Engineer: The site on HypA, a nickel metallochaperone for hydrogenase maturation, combines an exposed strand edge, a greasy helix face and scattered charges. How does a nanobody satisfy backbone, hydrophobic and charged groups all at once?

The target sequence is: MHEVSLIEGIVDLVAAEARKQAFSQVRVIRLRLGALGHAEPEALRFCFDAVTNGTIADGARLEIEMVPGRGWCFGCESTALLDERFAACPHCGKAPLQILAGDELQLAELEVD

The starting nanobody is: DVQLVESGGGLVQPGGSLRLSCAASGDISSINSMGWYRQAPGKQRELVATILSSGRIDYADSVKGRFTISRDNAKNTVYLQMNSLRPEDTAVYYCNADIRRRDYITVDYWGQGTLVTVSS

Analyst: It begins by dividing the work between loops. CDR3 pairs its backbone with the target strand at Leu105 and Leu107 and leans on the helix, while CDR2 meets the target's Arg70, Trp72, Thr79 and Leu100. Numbering is sequential along each chain, with no antibody scheme. Every structure here, and every verdict on binding, comes from computation rather than measurement.

Engineer: Every mutation is in the nanobody, and each candidate is compared with the parent sequence, the best design so far. What does p.Thr106Arg do?

Analyst: Computed binding goes down sharply. The binder's Thr106 rests against target Glu104 and forms backbone hydrogen bonds with target Leu105 and Leu107. With arginine, no reliable bound arrangement emerges. A small, β-branched residue favors strand geometry, which may matter more here than a charge complementary to the glutamate.

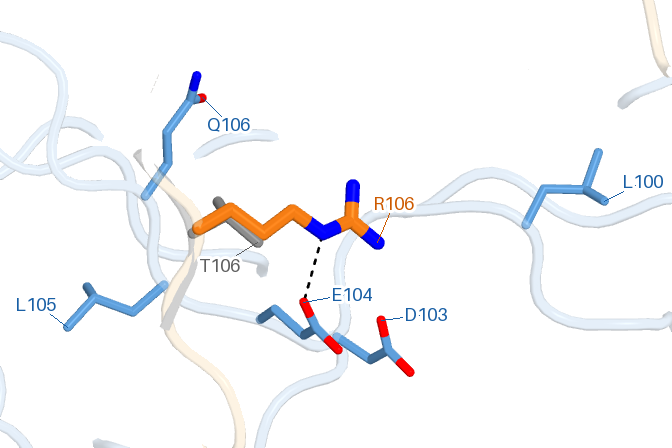
Close-up of p.Thr106Arg near target Glu104, Leu105 and Gln106, with the old side chain gray, the new one orange and target residues blue. These views use one predicted model apiece and draw its polar contacts as dashes; the description keeps to bonds found in a majority of the models.

Engineer: What about p.Arg100Tyr, also in CDR3?

Analyst: It sends computed binding far down. Arginine forms a salt bridge with target Glu104, whereas tyrosine only lies against that residue. The ring may be an awkward fit, though one substitution cannot separate shape from charge.

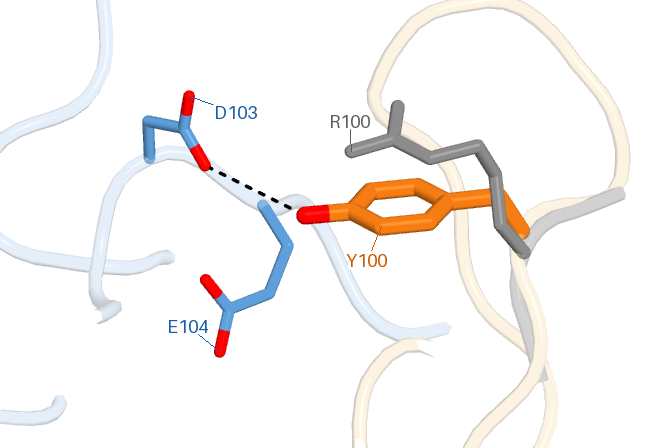
The p.Arg100Tyr site with target Asp103 and Glu104.

Engineer: And p.Arg100Thr?

Analyst: Again computed binding goes down a long way. The parent's bridge to target Glu104 gives way to a complex too uncertain to interpret, so contacts cannot supply the cause.

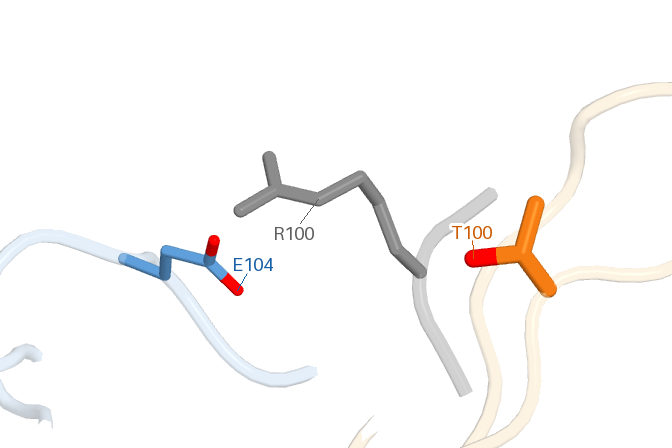
The p.Arg100Thr variant laid onto the parent's pose, beside target Glu104.

Engineer: How does p.Asp103Glu fare?

Analyst: Computed binding goes up, and this candidate becomes the parent sequence. The CDR3 side chain keeps its charge and gains a methylene, but both versions merely graze target Leu6. The contacts leave the gain unexplained.

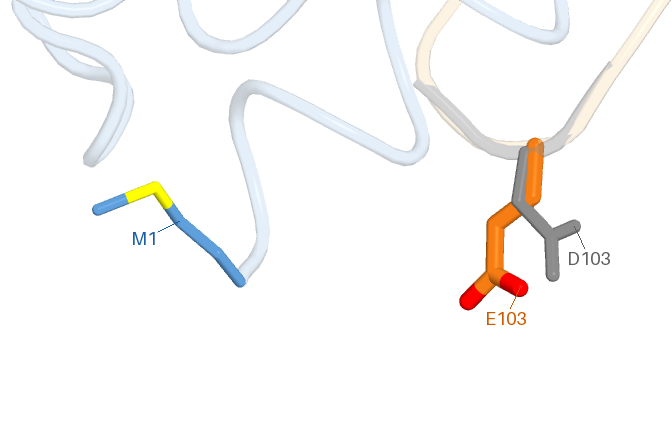
The p.Asp103Glu site with target Met1.

Engineer: What happens with p.Asp108Pro?

Analyst: Computed binding goes up, so the proline is carried forward. Aspartate at this CDR3 position has a salt bridge to target Arg32 and a backbone hydrogen bond to target Leu107. Proline gives up both but still sits against target Gln106 and Ala108. Elsewhere, binder Val107 loosens from target Leu107, while binder Arg56 and Asp58 pick up contact with target Gln98 and Leu100, respectively. Proline restricts backbone motion, so a stiffer loop may repay the lost polar bonds.

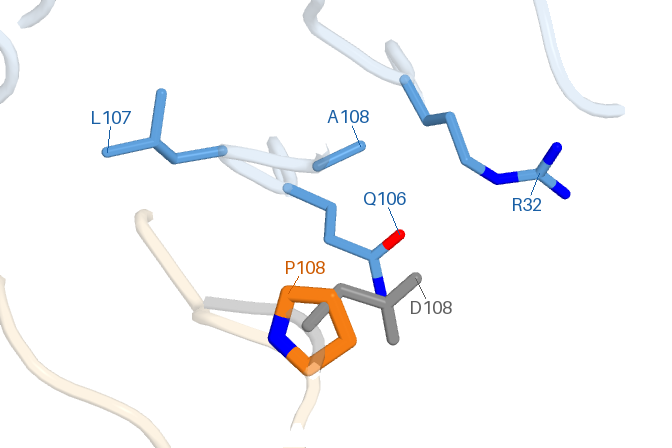
The p.Asp108Pro site with target Arg32, Gln106, Leu107 and Ala108.

Engineer: Over in CDR2, what is the result of p.Thr50Ile?

Analyst: Up goes computed binding, and isoleucine joins the parent sequence. Threonine has no lasting contact with the target, and isoleucine only brushes its Arg70. The neighbors change more: binder Leu52 now meets target Arg70 and Ala101, and the backbone of binder Ile57 hydrogen-bonds to target Thr79. Binder Arg56 lets go of target Gln98, and binder Asp58 of target Leu100. I infer that a nonpolar side chain here helps seat the loop.

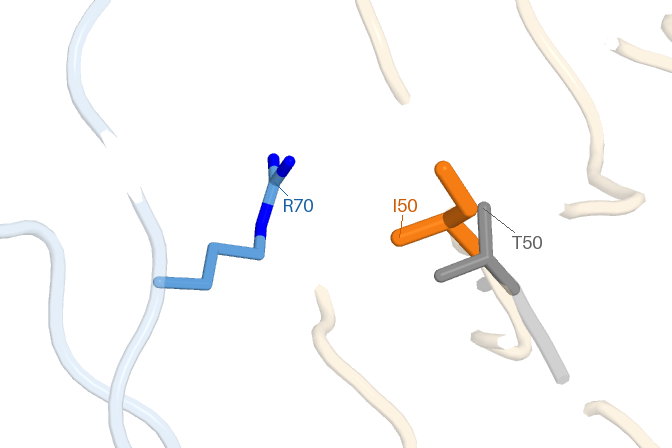
The p.Thr50Ile site with target Arg70.

Engineer: Back in CDR3, how about p.Thr106Tyr?

Analyst: Computed binding goes down steeply. Tyrosine keeps the strand pairing and even adds a hydrogen bond to target Glu104. However, binder Arg100 loses its bridge to that glutamate, and binder Leu52 and Asp58 lose packing against target Ala101 and Arg70, respectively. Taken with the arginine result, this suggests that a large side chain here unsettles the wider interface.

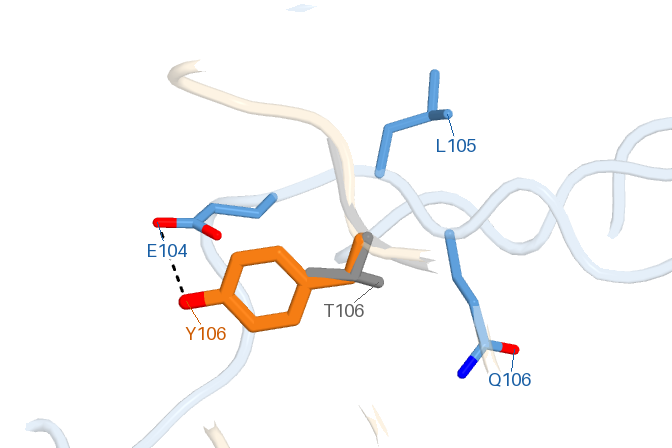
The p.Thr106Tyr site with target Glu104, Leu105 and Gln106.

Engineer: What does p.Asp58Glu do in CDR2?

Analyst: With glutamate, computed binding goes down. Either acid forms a salt bridge with target Arg70 and lies against it and target Thr79. But binder Leu52 leaves that arginine, and the backbone hydrogen bonds from binder Ile57 to target Thr79 and binder Ile105 to target Glu104 disappear. Keeping the bridge with a longer arm probably displaces the surroundings.

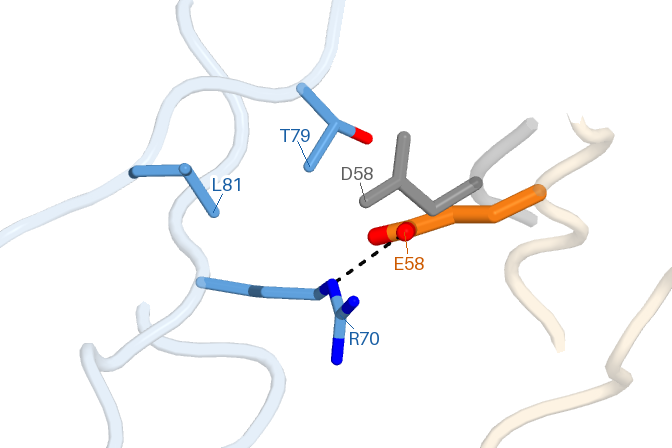
The p.Asp58Glu site with target Arg70, Thr79 and Leu81.

Engineer: And p.Tyr104His in CDR3?

Analyst: Computed binding holds about level, and the parent keeps tyrosine. Both rings rest on target His2, and both residues pair with the backbone of target Leu105. That hydrogen bond needs no particular side chain, which may explain the tolerance.

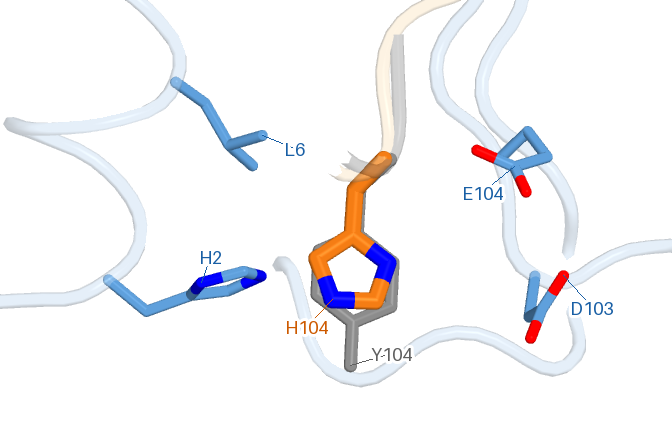
The p.Tyr104His site with target His2, Leu6, Asp103 and Glu104.

Engineer: What comes of p.Leu52Val?

Analyst: It takes computed binding down. Leucine spans target Arg70, Leu100 and Ala101 from CDR2, while valine reaches only Leu100. Binder Asp58 gains a hydrogen bond to target Thr79 but loses packing on target Arg70, and binder Ile57 loses its backbone bond to that threonine. Valine seems too short to fill the space.

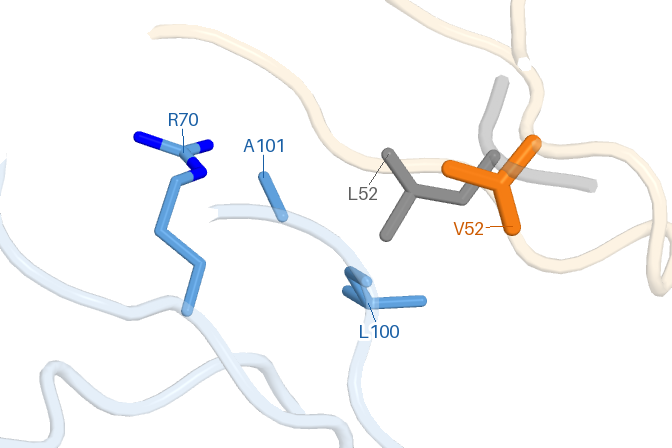
The p.Leu52Val site with target Arg70, Leu100 and Ala101.

Engineer: How does p.Ile105Leu compare?

Analyst: Computed binding is essentially unchanged, so isoleucine stays. From CDR3 it covers Leu6, Gly9, Ile10 and Leu13 on the target helix, where glycine's lack of a side chain leaves room for a hydrophobic guest. Leucine trades target Leu6 for target Leu105 and drops the backbone bond to target Glu104. Binder Tyr104 gains contact with target Asp103, while binder Arg102 leaves target Leu13. Either isomer appears to cover the patch adequately.

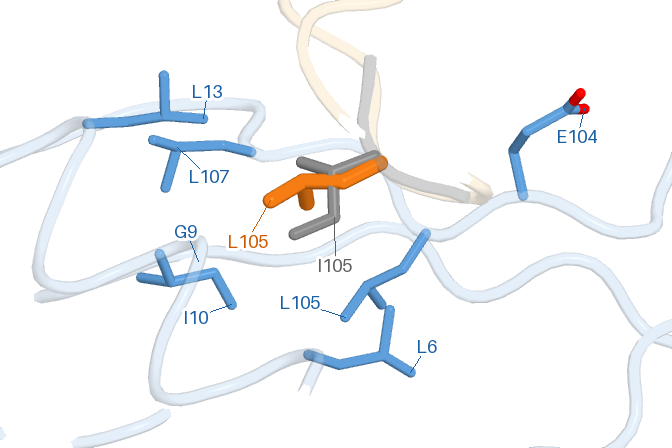
The p.Ile105Leu site with target Leu6, Gly9, Ile10, Leu13 and Leu105.

Engineer: What about p.Asp98His?

Analyst: Computed binding goes down. Aspartate, at the base of CDR3, hydrogen-bonds to target Gln106, and histidine keeps such a bond while also pressing against that glutamine. Meanwhile binder Pro108 loses touch with it, and binder Ile105 loses its backbone bond to target Glu104. The ring may crowd the loop.

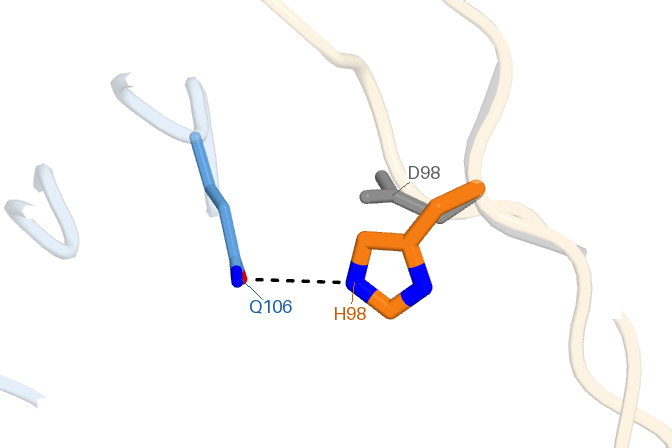
The p.Asp98His site with target Gln106.

Engineer: What does p.Arg100Ala do?

Analyst: It leaves computed binding about where it was, and the parent retains arginine. The salt bridge to target Glu104 vanishes, and alanine makes no steady contact in its place. In this parent the bridge appears dispensable, perhaps because an exposed ion pair gains little over interacting with water.

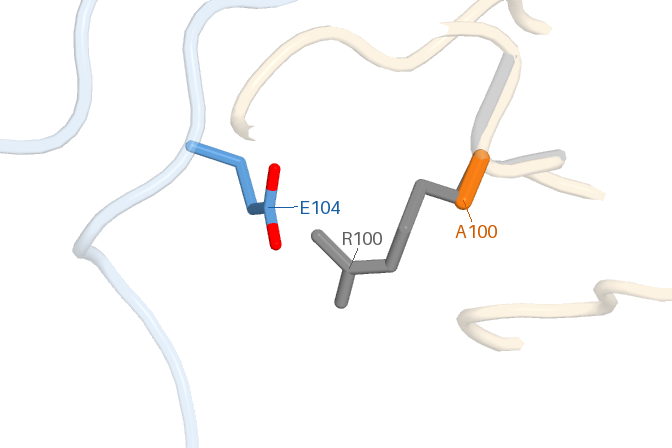
The p.Arg100Ala site with target Glu104.

Engineer: And p.Ile105His?

Analyst: Computed binding goes down heavily. Isoleucine's contacts along the target helix are replaced by no trustworthy pose at all. Since leucine is tolerated, the likely trouble is forcing a flat, polar ring into an aliphatic patch.

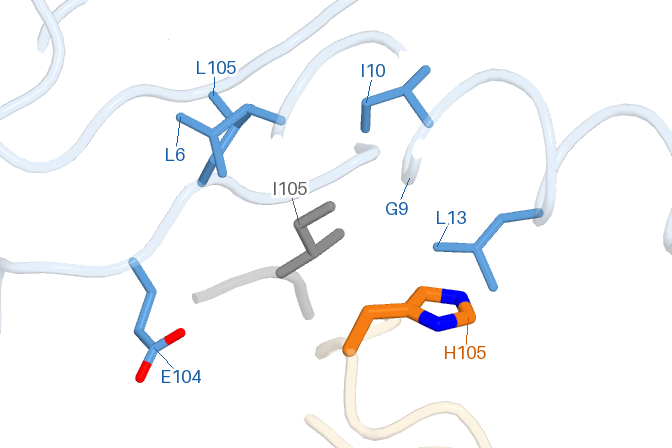
The p.Ile105His variant laid onto the parent's pose, among target Leu6, Gly9, Ile10 and Leu13.

Engineer: How does p.Arg100Thr fare in the current parent?

Analyst: This time computed binding hardly moves, and arginine remains. Like alanine, threonine gives up the bridge to target Glu104 and finds no stable partner. The same mutation is very costly in the starting design, so the intervening changes seem to reduce dependence on this arginine, though none can be singled out.

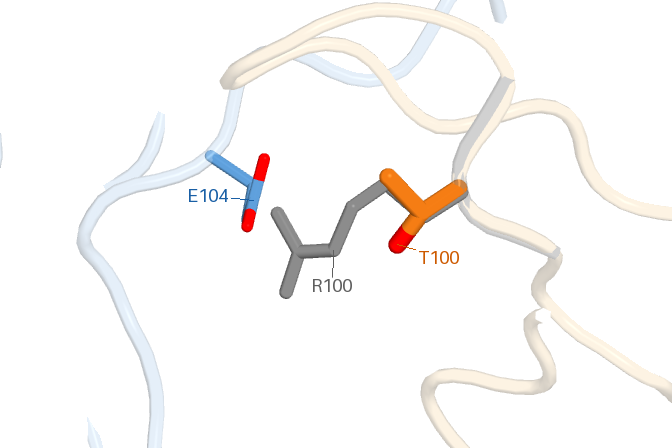
The p.Arg100Thr site with target Glu104.

Engineer: What is the effect of p.Asp98Arg?

Analyst: Computed binding goes far down. The hydrogen bond to target Gln106 is reduced to a glancing touch, and binder Ile105 slips off target Leu13. Together with histidine, this points to a preference for a small acid, although size and charge change together in both candidates.

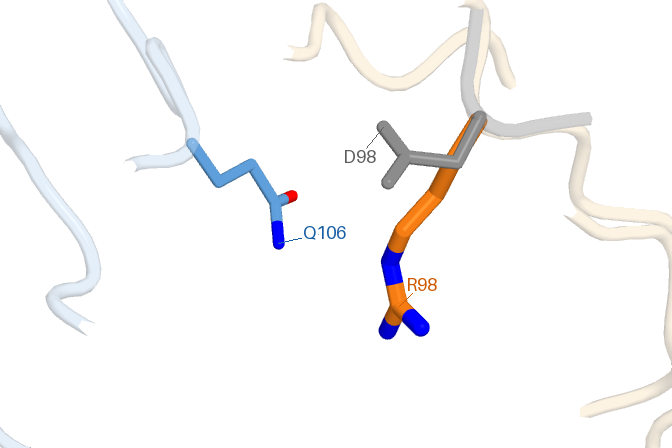
The p.Asp98Arg site with target Gln106.

Engineer: And p.Ile50Val?

Analyst: There is no real change in computed binding, so isoleucine is kept. Both residues just skim target Arg70. Valine has nearly threonine's shape without its hydroxyl, which supports the idea that nonpolar character matters more than length here.

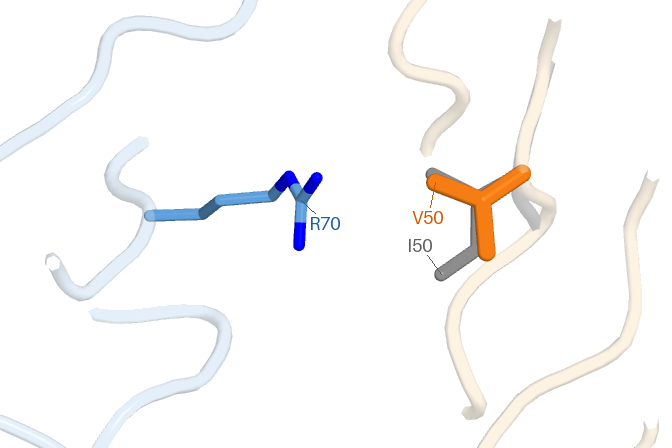
The p.Ile50Val site with target Arg70.

Engineer: What does p.Pro108Lys give?

Analyst: Computed binding goes down by a wide margin. Lysine keeps proline's contacts with target Gln106 and Ala108 and restores the backbone bond to target Leu107, which binder Val107 also meets again. But it puts a positive charge beside target Arg32, and binder Ile105 loses both its contact with target Leu13 and its backbone bond to target Glu104. Repulsion and lost rigidity plausibly outweigh the recovered pairing.

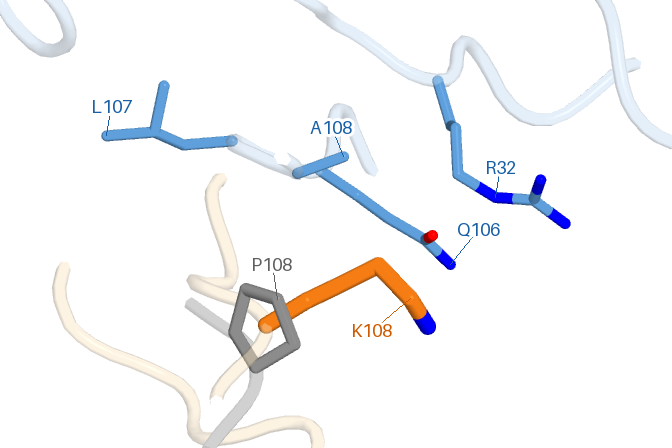
The p.Pro108Lys site with target Arg32, Gln106, Leu107 and Ala108.

Engineer: How about p.Val107Ile?

Analyst: Computed binding stays much the same, and the parent keeps valine. This CDR3 residue only grazes target Leu13 and Leu107, whereas isoleucine settles against both. The added hydrophobic contact brings no clear predicted benefit.

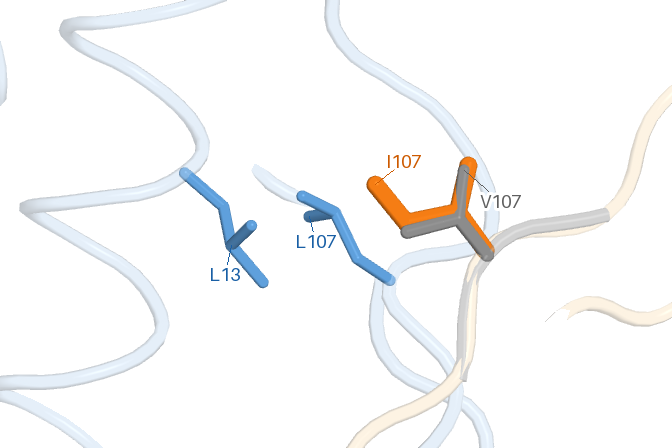
The p.Val107Ile site with target Leu13 and Leu107.

Engineer: Which design comes out best overall?

Analyst: The one carrying p.Thr50Ile, p.Asp103Glu and p.Asp108Pro. Its computed binding is far above the starting design's, and its interface is modelled with confidence.

Its sequence is: DVQLVESGGGLVQPGGSLRLSCAASGDISSINSMGWYRQAPGKQRELVAIILSSGRIDYADSVKGRFTISRDNAKNTVYLQMNSLRPEDTAVYYCNADIRRREYITVPYWGQGTLVTVSS

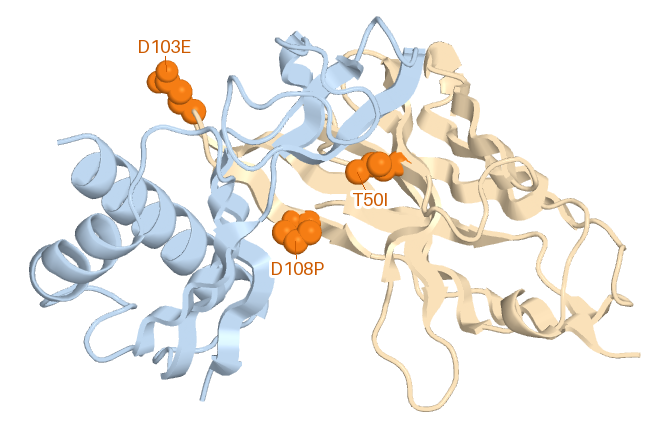
The whole final complex, with the target pale blue, the binder pale orange and the side chains that differ from the start as orange spheres.

Engineer: So what does this target want from a binder?

Analyst: The predictions favor a CDR3 that pairs with the target strand at Leu105 and Leu107 through binder positions 104 and 106, with tyrosine or histidine at the former and compact threonine at the latter. Between them, binder position 105 needs an aliphatic side chain, isoleucine or leucine, for the target helix around Gly9, Ile10 and Leu13. Around this core they favor binder Asp98 facing target Gln106, binder Pro108 against target Gln106 and Ala108, and, for unclear reasons, binder Glu103.

In CDR2 they favor isoleucine or valine at 50, leucine at 52 to span target Arg70, Leu100 and Ala101, and short aspartate at 58 for the bridge to target Arg70. Binder position 107 accepts valine or isoleucine, and position 100 accepts small residues once the favorable mutations are in place.

They argue against bulk at binder positions 98 and 106, a polar ring at 105, a positive charge at 108 beside target Arg32, and shortening 52 or lengthening 58. Tyrosine at 100 also fares poorly in the starting design. Throughout, predicted binding tends to reward a well-seated pair of loops more than an extra local contact.